Nanobody swaps against lumazine synthase

The surface this nanobody covers on 6,7-dimethyl-8-ribityllumazine synthase is built mostly from loops and helices, with aromatic and other nonpolar side chains set among charged ones. All structures and binding outcomes here come from computation, and none from measurement.

Target sequence: MKEIKGNLNAKGVKLVLVVSRFNEFITKQLLEGAVDAYERLGGSKDDLTVVWVPGALEIPLVAKKYAAKEEVDAVVALGCVIRGATYHFEIVANQSASGLMKASLDTGKPIVNGVLTTDTIEQAMERAGTKAGNKGADAVMAAVELAALR

Starting nanobody: EVQLQASGGGLVQAGGSLRLSCAASGRTSNIVIYAWFRQAPGKEREFVTAIQWSNGSTSYTDSVKGRFTISRDNAKNTVYLEMNSLKPEDTAVYYCATNLDIGYGSGLPGDDGFYWGQGTQVTVSS

The predicted pose of the binder on its target:
Amino acid sequence: MKEIKGNLNAKGVKLVLVVSRFNEFITKQLLEGAVDAYERLGGSKDDLTVVWVPGALEIPLVAKKYAAKEEVDAVVALGCVIRGATYHFEIVANQSASGLMKASLDTGKPIVNGVLTTDTIEQAMERAGTKAGNKGADAVMAAVELAALR
Amino acid sequence: EVQLQASGGGLVQAGGSLRLSCAASGRTSNIVIYAWFRQAPGKEREFVTAIQWSNGSTSYTDSVKGRFTISRDNAKNTVYLEMNSLKPEDTAVYYCATNLDIGYGSGLPGDDGFYWGQGTQVTVSS
Repeated sequence: MKEIKGNLNAKGVKLVLVVSRFNEFITKQLLEGAVDAYERLGGSKDDLTVVWVPGALEIPLVAKKYAAKEEVDAVVALGCVIRGATYHFEIVANQSASGLMKASLDTGKPIVNGVLTTDTIEQAMERAGTKAGNKGADAVMAAVELAALR
Repeated sequence: EVQLQASGGGLVQAGGSLRLSCAASGRTSNIVIYAWFRQAPGKEREFVTAIQWSNGSTSYTDSVKGRFTISRDNAKNTVYLEMNSLKPEDTAVYYCATNLDIGYGSGLPGDDGFYWGQGTQVTVSS
């Protein structure tokens, strides 16, 4: 039986973080967790690029643009969408996730979804924490592992 | 196009209480979140609490849990912050802010996706 596993070594991994400004009080925490995880895995800030976009619907286009670059090893999407009163939440949550999946398949590059889509503010804050878990950190760990499989 | 008016600040002794209010006017039908932030002298603005307009769900930063309560009055488009057991470290300018459920990527006026009100000073003396 042949097993192939990526490792969690970010040394030399060129990573792009595409971060939405919408709900920045949460996405800022996701970004902090992502950068911290990347550095703890041996990544250098010199190999890290942060790109700010307005909201989660704008992430897939920019993520695809950077993933298509040969020098980019992986992309992580960071965002936060909290349910409002209208169907708008469903559109943003579903189309952002679908766009990231399509962008990743089209480019053949890891594009990891770190976009929070929650019913409540508390749920989002819980998943962007420093002690109980951070989806931005988890997404970076996945991206580094996937970059190693290339 | 959303205007926010915060009020209710003042000077209070440690252990005391204050109630802040934030009234919204203009285009309020798409508000998703009302939030309170604060900025102490020499510090960055920090999140304090928020309420989700549609369902009343609340969230608090750890340092105010159990002491502060956010509430809403839907008829007046107003949120309140009840601050109890105040400490000197709660001294700050308190800001209310809202975000809206509009368009792709929001097109919001602020860098962080929020409309901001004027601040109100809260000073807690020992």

Numbering runs sequentially along each chain, without an antibody scheme. Swaps are always in the binder, and each variant is built on and compared with the baseline, the best design so far.

1. What do S59N in CDR2 and L100R and D111E in CDR3 do? Prediction: together they are deleterious. Binder Asn59 still rests on target Ile121 but lacks the serine's hydrogen bond to Glu122. Binder Glu111 loses a backbone hydrogen bond to target Arg21, while position 100 only grazes target Phe22 either way. Either lost bond could matter.

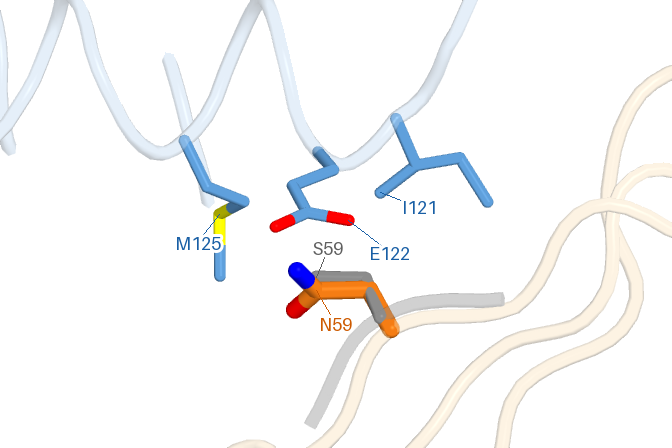
S59N beside target Ile121, Glu122 and Met125, with the old side chain gray, the new one orange and target residues blue. Dashes in these pictures mark polar contacts in a single prediction; some don't hold up in repeat predictions, and the text doesn't count them.

2. How do N55D in CDR2 and D112S in CDR3 fare? Prediction: the pair is deleterious. Binder position 55 loses its faint contact with target Asp119. Binder Asp112 lies against target Glu24, whereas serine merely brushes that region, removing a like charge but forming no steady bond.

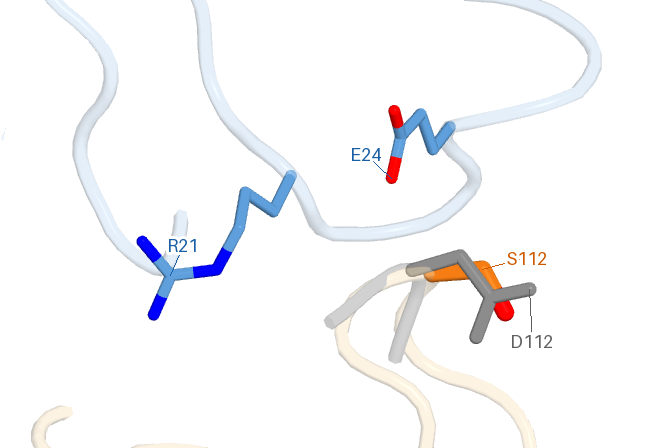
D112S near target Arg21 and Glu24.

3. What if N55D and D112S come with N99Q in CDR3? Prediction: this variant is beneficial and becomes the baseline. Binder Gln99 keeps the asparagine's packing on target Phe22 and hydrogen bond to Asn23. Asp55 again has no steady partner, but binder Ser112 now bonds to target Glu24 and, backbone to backbone, to Asn23. Only N99Q separates this variant from the previous one, so the longer amide may help CDR3 settle.

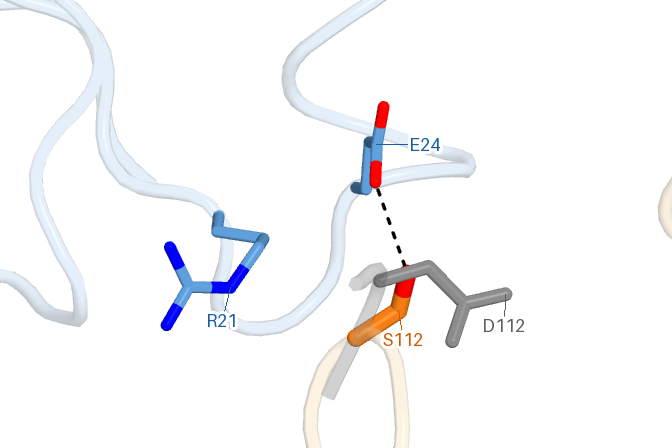
D112S with target Arg21 and Glu24.

4. What follows from V32L in CDR1, Q52V in CDR2 and S112Y in CDR3? Prediction: they are strongly deleterious, leaving no reliable binding geometry. In the baseline, binder Val32 rests on target Gly84, Gln52 bonds to the backbone of target Asp119 and Ile121, and Ser112 holds target Asn23 and Glu24. Valine cannot supply glutamine's side-chain bonds and the other swaps add bulk, but their effects cannot be separated.

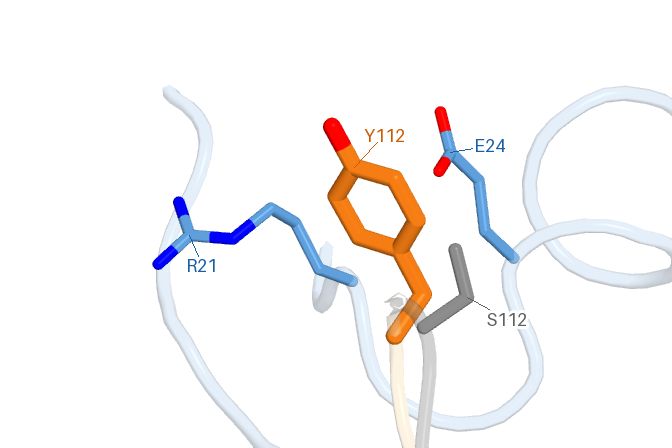
S112Y near target Arg21 and Glu24.

5. What is the effect of D101V and F114L in CDR3? Prediction: the pair is strongly deleterious, and the binder cannot be placed with confidence. Binder Asp101 hydrogen-bonds to the backbone of target Ala85 and Thr86 and to the Thr86 side chain, while binder Phe114 lies on target Phe25. Losing either the carboxylate or the aromatic pairing could explain this.

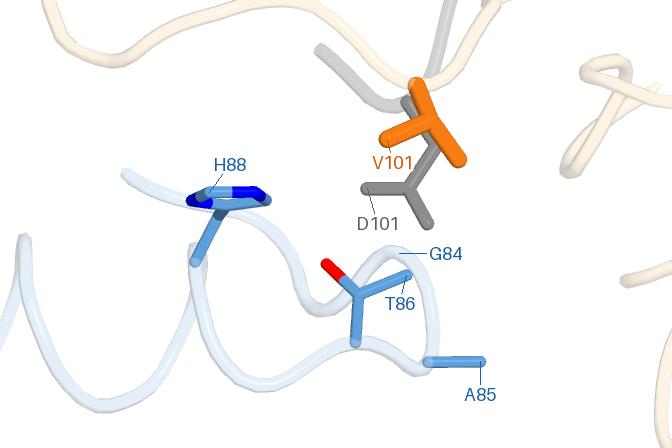
D101V at target Gly84, Ala85, Thr86 and His88.

6. How does S54R in CDR2 compare? Prediction: the swap is beneficial and is carried forward. Binder Ser54 has no steady contact in the baseline, whereas arginine reaches target Arg83. Both are positive, but arginines can pack through their long stems and flat tips, so added contact is a plausible reason.

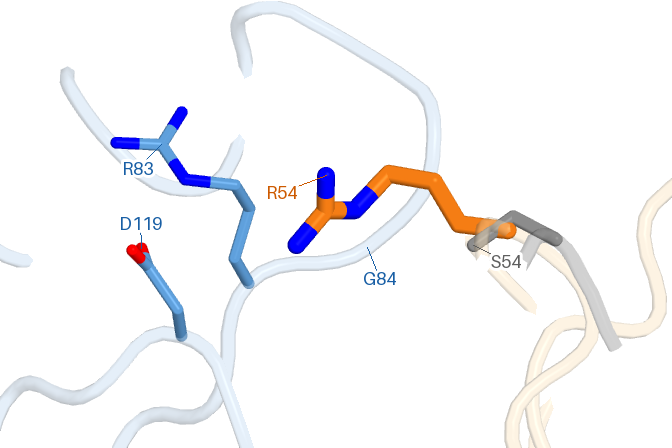
S54R near target Arg83, Gly84 and Asp119.

7. What does S59Q in CDR2 do alone? Prediction: it is strongly deleterious. Binder Gln59 lies against target Ile121 and Glu122 but lacks the serine's bond to the Glu122 backbone. Binder Gln52 also stops packing on Ile121, and framework Lys65 loses its salt bridge to Glu122. The longer side chain seems to disturb its neighbors' fit.

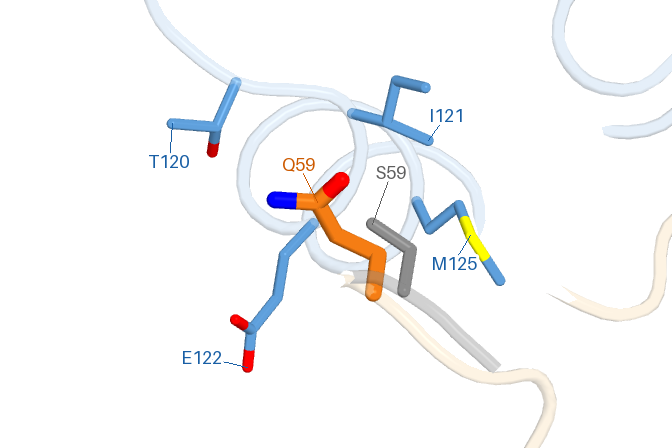
S59Q beside target Thr120, Ile121, Glu122 and Met125.

8. Where does G103H in CDR3 lead? Prediction: the swap is neutral, so the baseline stands. Binder Gly103 skims target His88, while histidine packs against target Phe22. The extra ring contact brings no evident gain.

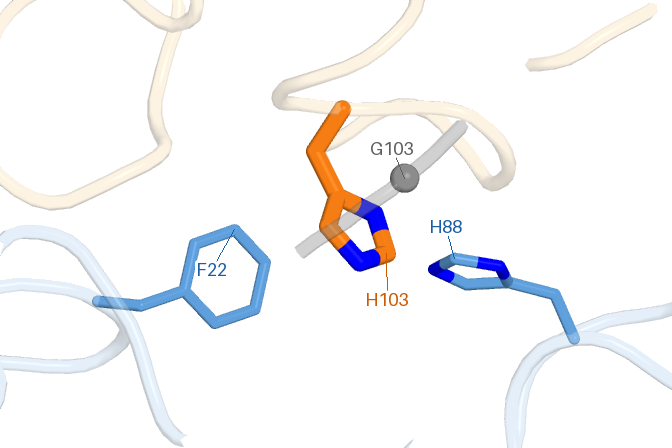
G103H near target Phe22 and His88, with the old binder laid onto the new pose.

9. What about I102G and P109G in CDR3? Prediction: the two prove beneficial together and join the baseline. Binder position 102 only grazes target His88 before and after, and position 109 goes from no steady contact to brushing target Phe22. These contacts do not explain the gain, though glycine's flexibility might let the loop sit more comfortably.

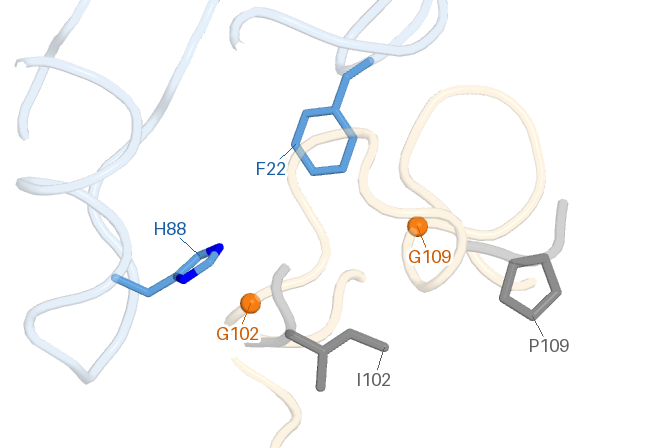
I102G and P109G with target Phe22 and His88.

10. How do N30S in CDR1 and L108R in CDR3 perform? Prediction: the result is neutral, and neither is kept. Binder position 30 has no steady target contact with either residue. Binder Arg108 just reaches target Phe22, where leucine has no lasting contact, probably too lightly to matter.

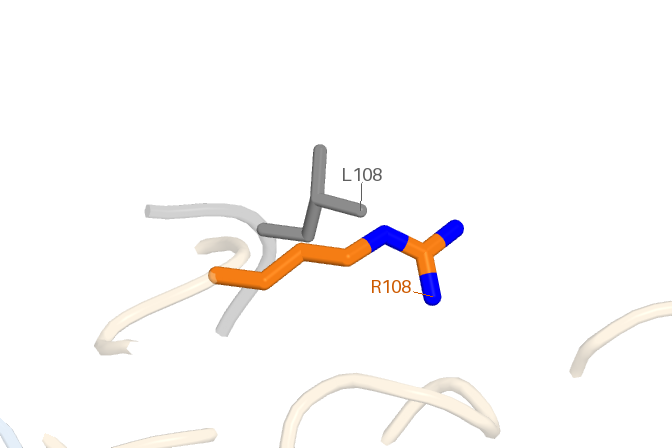
L108R, with no target residue close enough to draw.

11. What comes of S57Q in CDR2 and G113M in CDR3? Prediction: the combination is strongly deleterious. Binder position 57 stays in faint contact with target Thr120, while Met113 presses on target Phe22, which glycine only skims. The binder shifts, its Ser112 loses the bonds to target Asn23 and Glu24, and its Tyr104 leaves target His88. Crowding at 113 is a likely but unisolated cause.

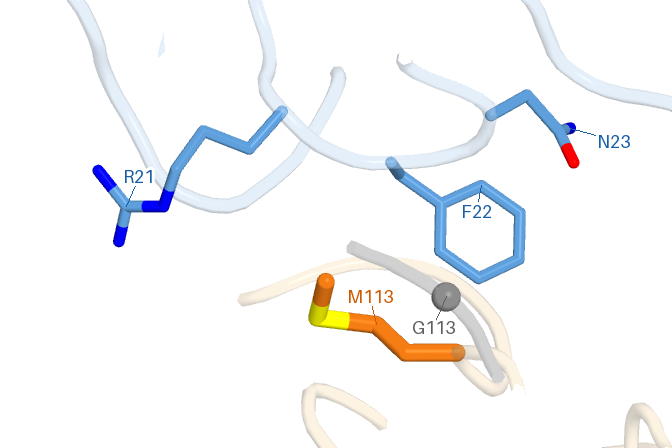
G113M beside target Arg21, Phe22 and Asn23.

12. What happens with S57T in CDR2 and S112W in CDR3? Prediction: this variant is deleterious. Binder Thr57 sits more firmly on target Thr120, and Trp112 keeps bonds to target Asn23 and Glu24 while packing on Glu24 and Phe25. However, binder Asp111 now lies close to the like-charged Glu24, and binder Gln52 loses its packing on target Ile121. These costs may outweigh the added contact.

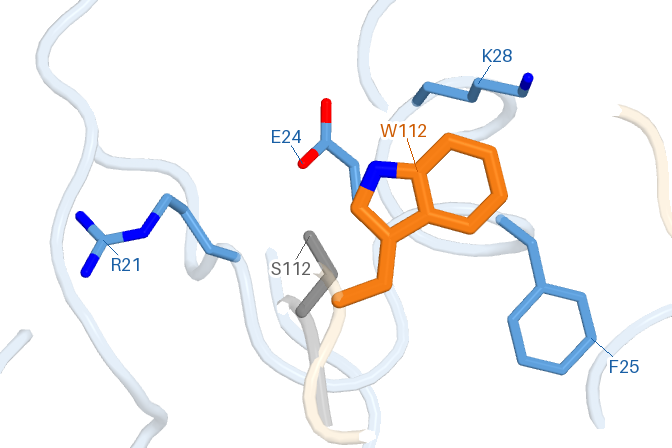
S112W among target Arg21, Glu24, Phe25 and Lys28.

13. How do A50Y and S59G in CDR2 turn out? Prediction: a strongly deleterious effect. Binder Tyr50 covers target Ile121 and Glu122, where alanine only brushes Ile121, but Gly59 gives up the serine's packing and its bond to the Glu122 backbone. Binder Gln52 loses both its bond and its packing with Ile121. Added nonpolar contact apparently cannot replace this network.

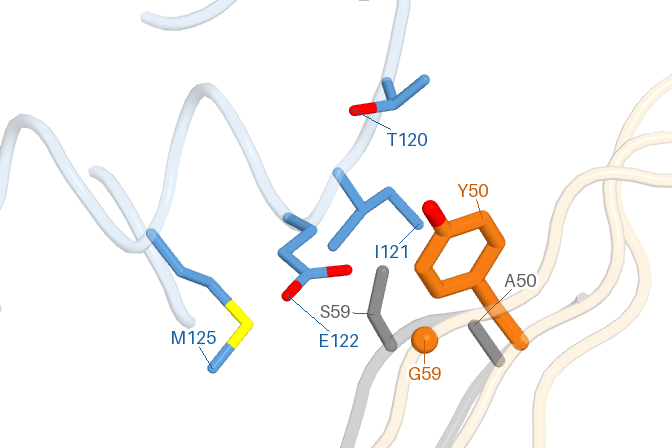
A50Y and S59G at target Thr120, Ile121, Glu122 and Met125.

14. What does N30S in CDR1 do by itself? Prediction: it is neutral and is not adopted. Neither residue contacts the target steadily, which fits the unchanged outcome and suggests that L108R in variant 10 also has little effect.

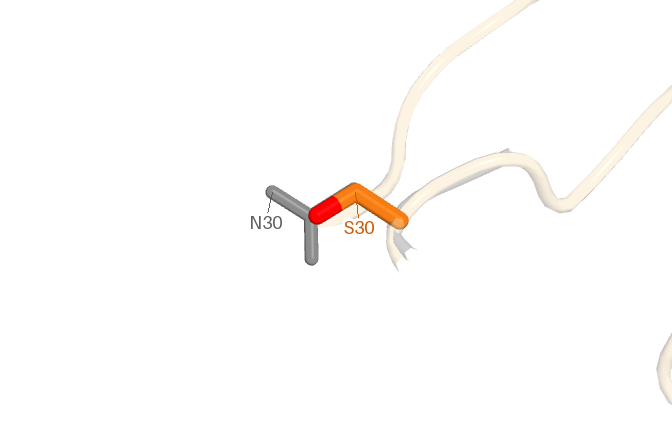
N30S, with no target residue near enough to show.

15. What results from S59Q in CDR2 with Q99R and D101I in CDR3? Prediction: the set is strongly deleterious, with no dependable bound arrangement. The swaps replace the binder's hydrogen-bonding partners for target Glu122, Asn23 and the Ala85–Thr86 loop, respectively. S59Q is already deleterious alone, so the roles of the other two remain uncertain.

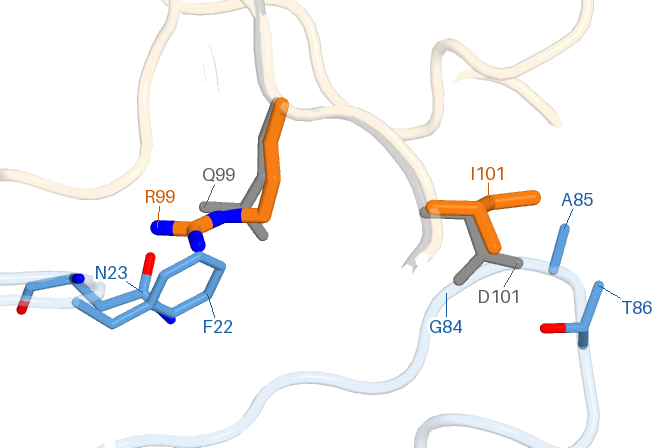
Q99R and D101I near target Phe22, Asn23, Gly84, Ala85 and Thr86, with the variant laid onto the earlier design's pose.

The best design is variant 9, carrying S54R, N55D, N99Q, I102G, P109G and D112S. It is predicted to be far better than the starting nanobody, and its interface is modelled with confidence.

Final nanobody: EVQLQASGGGLVQAGGSLRLSCAASGRTSNIVIYAWFRQAPGKEREFVTAIQWRDGSTSYTDSVKGRFTISRDNAKNTVYLEMNSLKPEDTAVYYCATQLDGGYGSGLGGDSGFYWGQGTQVTVSS

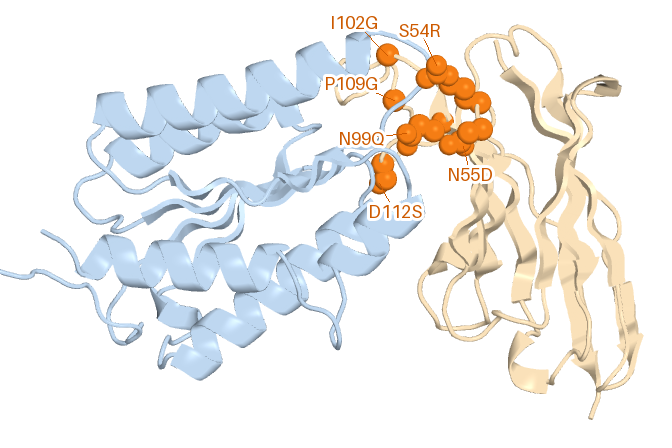
The final complex, with the target pale blue, the binder pale orange and side chains that differ from the start as orange spheres.

Against this target, the predictions favor polar anchors supported by nonpolar packing. At target Ile121 and Glu122, they favor the binder's small Ser59 and long amide Gln52, both bonding to backbone, with Lys65 supplying a positive charge. At target Asn23 and Glu24, they favor Gln99 together with a small, uncharged Ser112. The target's Gly84–Thr86 loop pairs with the carboxylate of binder Asp101, although that residue is never swapped alone.

The modelled packing comes from binder Phe37, Phe47 and Phe114 on target Phe25, binder Val32 and Ile33 on target Gly84 and Ile121, and binder Tyr104 among target Phe22, Val81, His88, Phe89 and Val92. Arginine at binder position 54 is also favored, though its contact with target Arg83 is not steady in the final model, as is the glycine pair at 102 and 109.

The clearest swap to avoid is glutamine at 59. With less certainty, since these come in combinations, the predictions disfavor bulk at 50, 112 and 113 and nonpolar replacements at 52 and 101. Extra contact is a poor trade when it costs existing hydrogen bonds.